# Reshaping a minibinder against an adenylyltransferase

The starting design is a 77-residue minibinder with three helices. The third supplies most of the interface, while the first two touch a target loop. The target is nicotinamide-nucleotide adenylyltransferase from the Parcubacteria group.

Target sequence: MTDFSNKTCLFPGRFQPFHTGQMMVLEGMVKLCGKVVVVIGSSDQRDTKEHPFSWDERREMVQRALQEKNLIEANVVIVGVPDVAEDAKWLDHVREKVGAFDAVWTGNPAVEKLCGSHGIEVKEIKKVPGFDGGKILQMMCDDDAFWDEKVPNAVAKYIKFIDGANRVRNLG

Starting binder: QEEEEEEDEEEFKEFIEFLRDIQDLPEEERKEAVKEFFRKLWGLDEDEVEIFAQPFLKYFKRFEKSELRKEEEEEKQ

Binder Trp42, Phe52, Phe56 and Tyr59 cover a hydrophobic patch around target Met24 and Leu32, while binder Glu48 and Glu67 form salt bridges with target lysines.

All structures and binding outcomes here come from computation, not measurement. Each variant is built from and compared with the incumbent, the best design so far.

## Variant 1

Q: What do p.Trp42Phe and p.Tyr59Asn do to binding?

A: They leave predicted binding about unchanged, so the incumbent stays. Phe42 loses hydrogen bonds to target Lys123 and Lys126, and Asn59 loses one to target Glu27. New salt bridges from binder Asp8 and Glu11 may compensate.

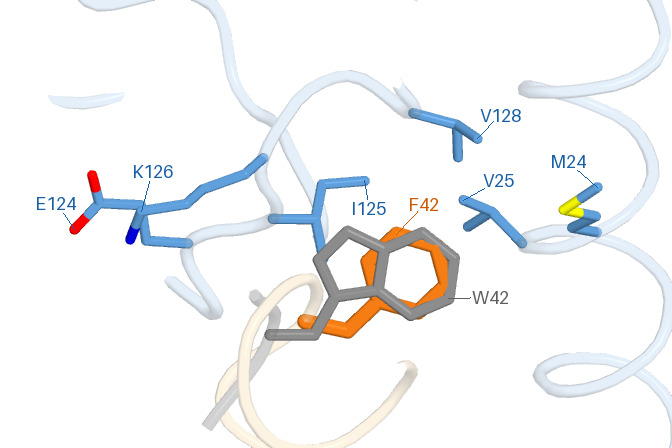
Binder p.Trp42Phe, old side chain gray and new orange, with target residues including Val25, Ile125 and Val128 in blue. The close-ups each come from a single predicted structure, whose polar contacts are dashed; the discussion ignores those that don't recur across predictions.

## Variant 2

Q: Is binding preserved, improved or reduced following p.Asp8His and p.Glu48Ile?

A: Reduced, in the prediction. The original acids pair with target Lys127 and Lys123, so losing their charges may hurt, but the variant cannot be placed reliably on the target.

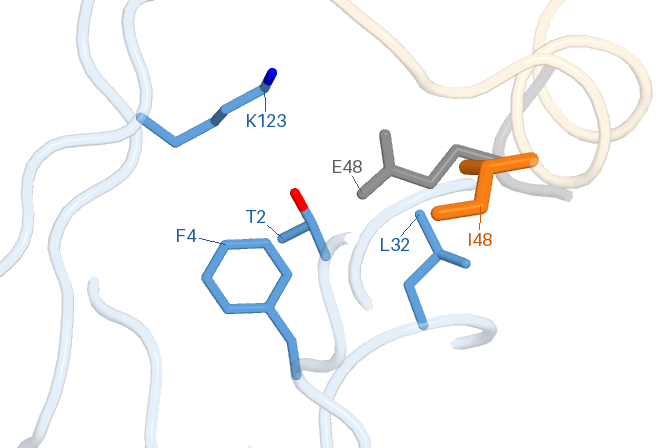
Binder p.Glu48Ile with target Leu32 and Lys123.

## Variant 3

Q: Do p.Pro55Val and p.Lys70Gln affect binding?

A: They seem to: predicted binding improves, and both carry forward. Val55 rests against target Met24 and Glu27, where proline only grazes the surface, and restores a backbone NH to the helix. Position 70, previously unengaged, reaches target Phe146. Either could be responsible.

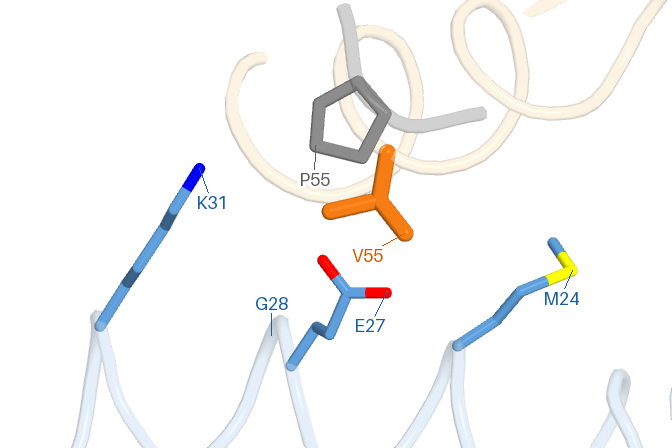
Binder p.Pro55Val with target Met24 and Glu27.

## Variant 4

Q: What is the effect of p.Glu48Leu and p.Arg69Val?

A: They impair predicted binding. Leu48 touches target Phe4 and Leu32 but cannot pair with target Lys123. Val69 gives up target Phe146 and a salt bridge to Glu149. Extra hydrophobic contact apparently cannot replace these interactions.

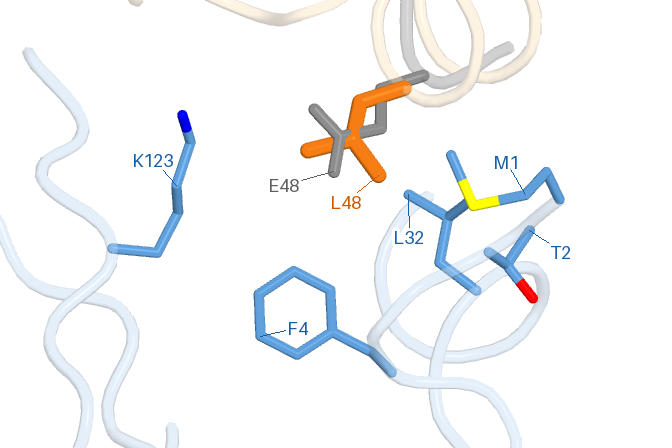
Binder p.Glu48Leu with target Phe4, Leu32 and Lys123.

## Variant 5

Q: Is binding preserved, improved or reduced after p.Glu11Asp, p.Leu41Gln and p.Arg62Lys?

A: Improved, as modelled, and all three join the incumbent. Lys62 keeps one of arginine's backbone partners, target Val151, while adding contact with target Thr20 and a hydrogen bond to Asn153. Asp11 and Gln41 only brush the target, though their contributions cannot be separated out.

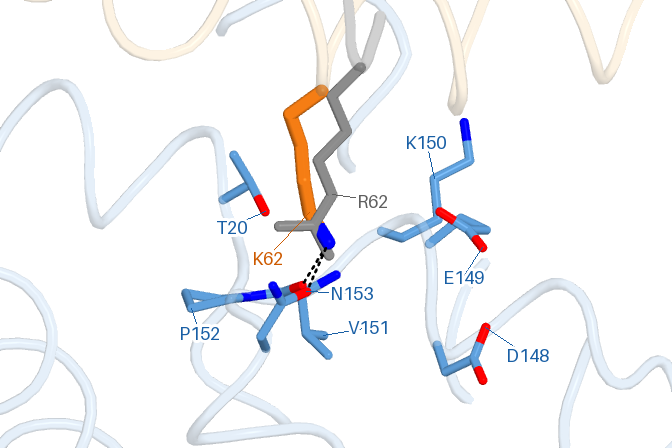
Binder p.Arg62Lys with target Thr20, Val151 and Asn153.

## Variant 6

Q: Do p.Ile51Arg and p.Gln70Arg alter binding?

A: Apparently: predicted binding weakens sharply. Arg51 loses contact with target Lys31, and Arg70 trades a hydrogen bond to target Lys150 for a salt bridge with Asp144. Positive charge near these lysines may be unfavorable.

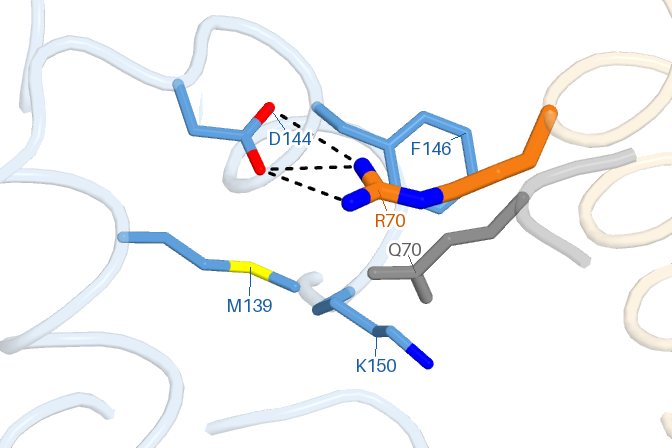
Binder p.Gln70Arg with target Asp144, Phe146 and Lys150.

## Variant 7

Q: What do p.Lys58Ser and p.Ser66Thr do to binding?

A: Predicted binding hardly moves, and neither is kept. Ser58 sheds both an attraction to target Glu27 and a repulsion from target Lys31, which may cancel. Thr66 adds contact with target Phe146.

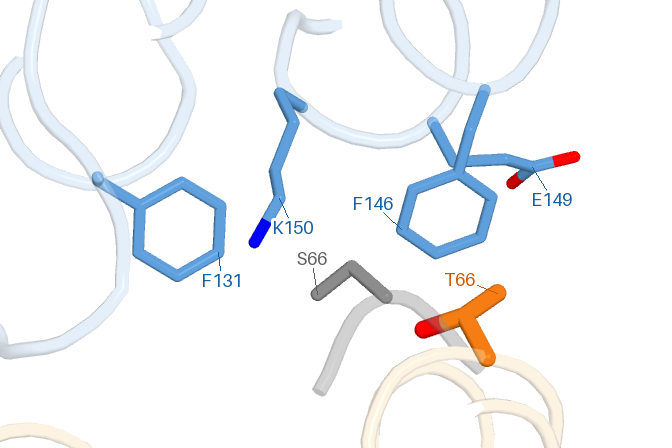
Binder p.Ser66Thr with target Phe146 and Glu149.

## Variant 8

Q: Does binding hold, rise or fall with p.Ile51Tyr and p.Tyr59Thr?

A: It is predicted to fall steeply. Tyr51 retains isoleucine's partners, but Thr59 loses broad packing around target Met24 and the hydrogen bond to Glu27. Since variant 1 tolerates a similar loss, the bulk of Tyr51 may also matter.

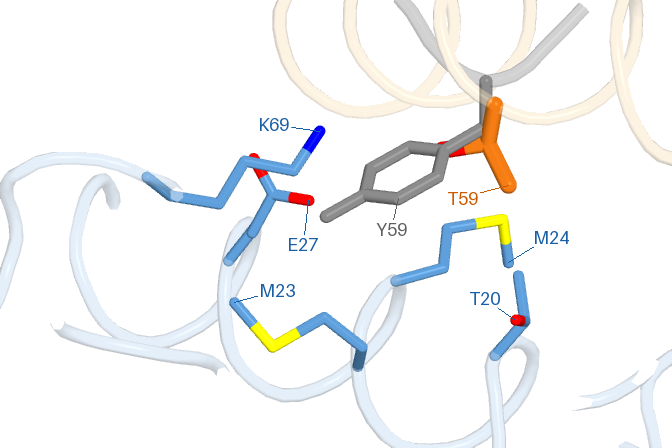
Binder p.Tyr59Thr with target Thr20, Met24 and Glu27.

## Variant 9

Q: Do p.Val55Trp and p.Gln70Tyr affect binding?

A: They seem to: computed binding is far weaker. Trp55 loses target Met24 and Lys31, while Tyr70 loses target Phe146 and Lys150. Both rings may be too large to settle here.

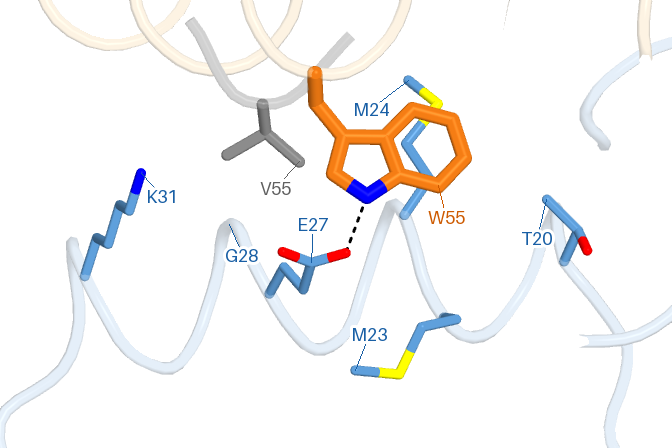
Binder p.Val55Trp with target Met24, Glu27 and Lys31.

## Variant 10

Q: What is the effect of p.Glu48Arg and p.Glu67Asp?

A: They impair modelled binding. Arg48 lies against target Lys123, putting a like charge where glutamate forms a salt bridge. The shorter Asp67 still pairs with target Lys150 but no longer reaches target Gly130 or Phe131.

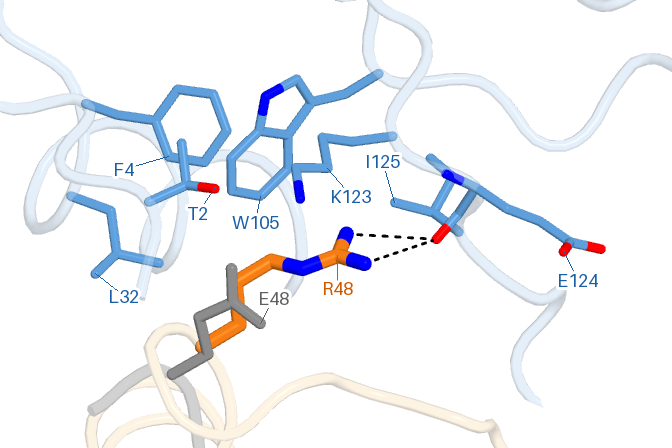
Binder p.Glu48Arg with target Leu32, Trp105 and Lys123.

## Variant 11

Q: Is binding preserved, improved or reduced following p.Ile51Ala and p.Glu74Arg?

A: Preserved, by prediction, and the incumbent stands. Ala51 still touches target Lys31 and Leu32, suggesting a small side chain suffices. Position 74 makes no lasting contact either way.

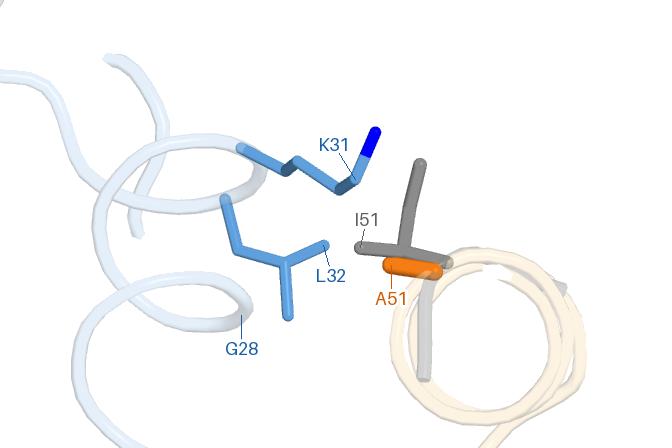
Binder p.Ile51Ala with target Lys31 and Leu32.

## Variant 12

Q: Do p.Phe15Met and p.Gln70Asp change binding?

A: It appears so: predicted binding weakens greatly. Met15 keeps target Pro129 but loses Val128. Asp70 leaves target Phe146 and Lys150 despite its complementary charge to the lysine, perhaps because it is too short.

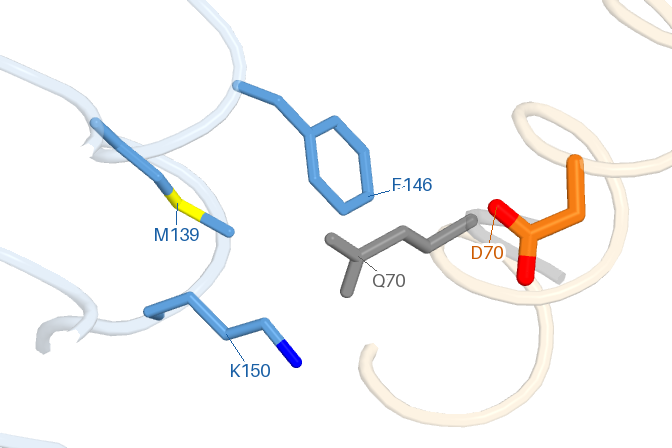
Binder p.Gln70Asp with target Phe146 and Lys150.

## Variant 13

Q: What do p.Phe63Leu and p.Glu67Gln do to binding?

A: They enhance predicted binding, and both carry forward. Leu63 releases target Val128 but keeps Met24 and Phe131. Gln67 replaces the salt bridge to target Lys150 with a hydrogen bond and adds another to the target Pro129 backbone. Unlike glutamate, its amide can donate to a carbonyl, which may help.

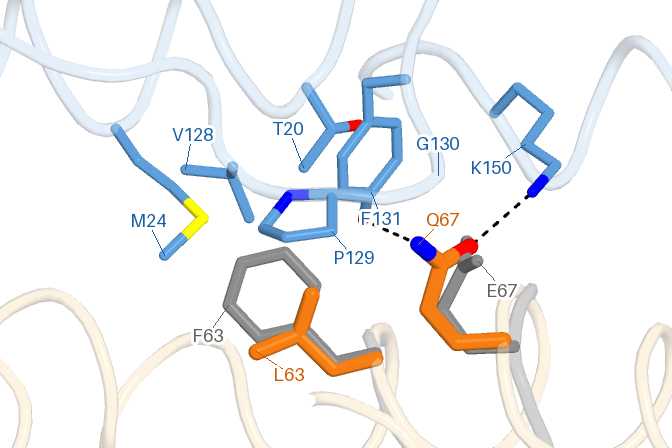
Binder p.Glu67Gln and p.Phe63Leu with target Met24, Pro129, Phe131 and Lys150.

## Variant 14

Q: Does binding hold, rise or fall with p.Phe12Val and p.Ile51Ala?

A: It is expected to hold, and neither is adopted. Val12 loses target Pro129 and Ala51 loses target Gly28, but both keep their other partners. A new hydrogen bond from binder Gln54 to target Lys31 may compensate.

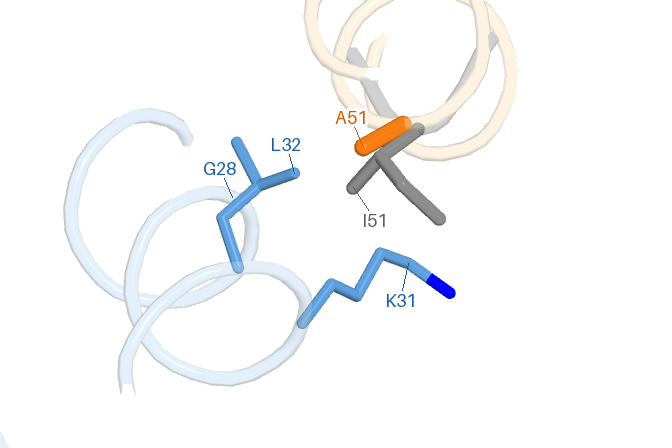
Binder p.Ile51Ala with target Gly28, Lys31 and Leu32.

## Variant 15

Q: Do p.Glu4Pro, p.Lys13Ala and p.Leu44Phe affect binding?

A: Not appreciably in the prediction, so the incumbent remains. Positions 4 and 13 stay off the interface. Phe44 turns a glancing touch into packing against target Lys123 and Ile125, and the contacts don't explain why this brings no gain.

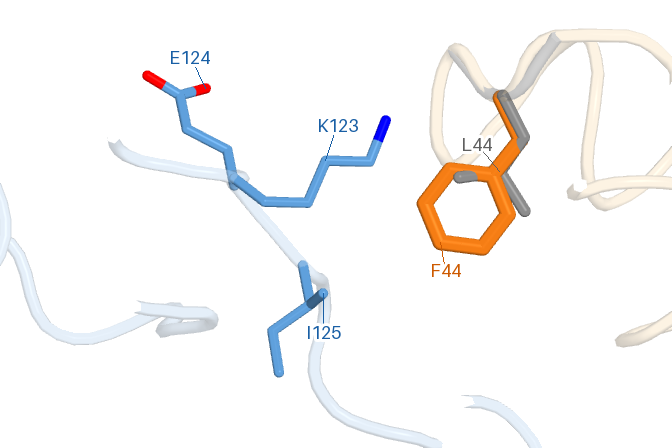
Binder p.Leu44Phe with target Lys123 and Ile125.

## Variant 16

Q: What is the effect of p.Gln41Lys, p.Tyr59His and p.Gln67Val?

A: They leave computed binding much the same, and none is kept. Lys41 remains peripheral, and His59 preserves the hydrogen bond to target Glu27. Val67 loses both of glutamine's hydrogen bonds, with no visible compensation.

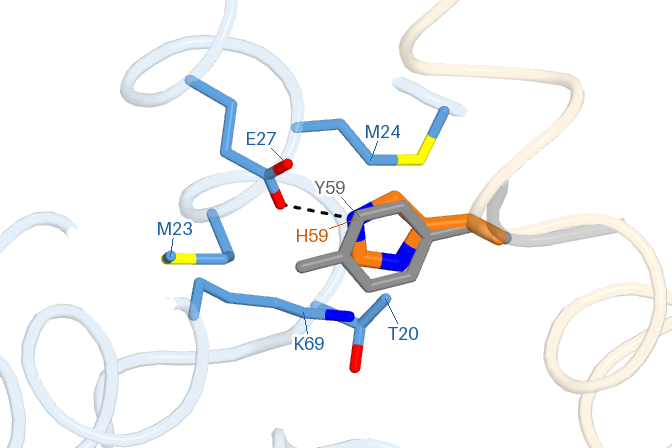
Binder p.Tyr59His with target Met24 and Glu27.

## Variant 17

Q: Is binding preserved, improved or reduced after p.Gln41Asn and p.Tyr59Phe?

A: Reduced, as modelled. Position 41 still only skims target Lys126. Phe59 keeps most of tyrosine's packing but lacks the hydroxyl that bonds to target Glu27. That may matter here, although variant 1 absorbs the bond's loss in a different setting.

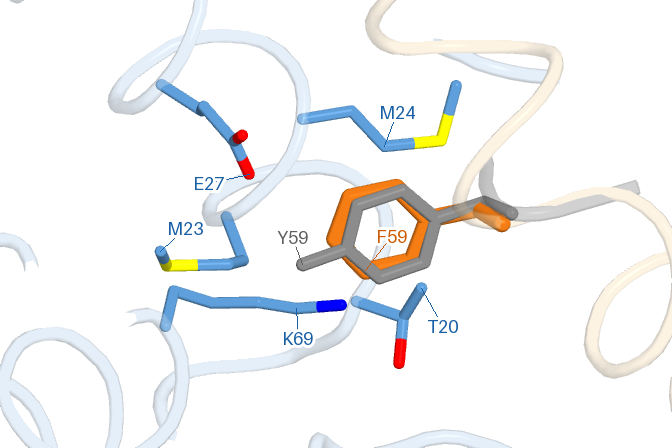
Binder p.Tyr59Phe with target Met24 and Glu27.

## What this target wants

Variant 13 is the best design overall, with a confidently modelled interface and far better predicted binding than the start. It carries p.Glu11Asp, p.Leu41Gln, p.Pro55Val, p.Arg62Lys, p.Phe63Leu, p.Glu67Gln and p.Lys70Gln.

Final binder: QEEEEEEDEEDFKEFIEFLRDIQDLPEEERKEAVKEFFRKQWGLDEDEVEIFAQVFLKYFKKLEKSQLRQEEEEEKQ

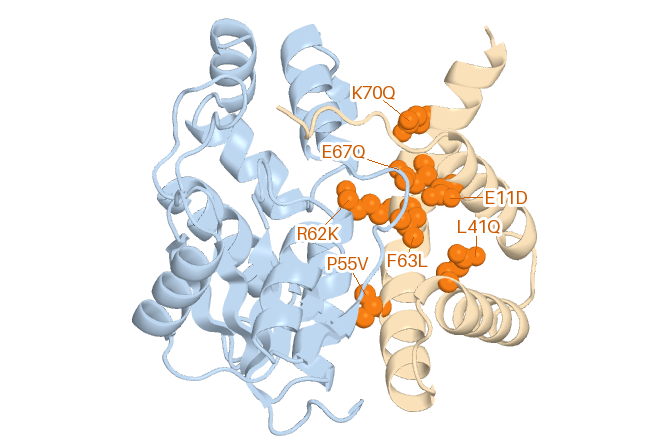
The final complex, target pale blue and binder pale orange, with substituted side chains as orange spheres.

Because substitutions always come in groups, preferences at single positions are inferences. The predictions favor a hydrophobic face on the third helix: binder Phe52, Val55, Phe56 and Leu63 cover target Met24, Val25, Leu32 and Phe131. Binder Phe12, Phe15 and Trp42 add aromatic contacts with the target loop around Val128 and Pro129.

Around that face, they favor polar side chains of suitable reach: Glu48 for target Lys123, Lys62 for the target Val151 backbone, and Gln70 for target Phe146 and Lys150. A hydrogen-bonding ring at 59, tyrosine or histidine, suits target Glu27. Binder Gln67 fits well but appears replaceable.

The predictions disfavor variants that remove the acid at binder position 48, replace Gln70, or put very bulky residues at 51 or 55, where isoleucine or alanine at the first and valine at the second appear sufficient.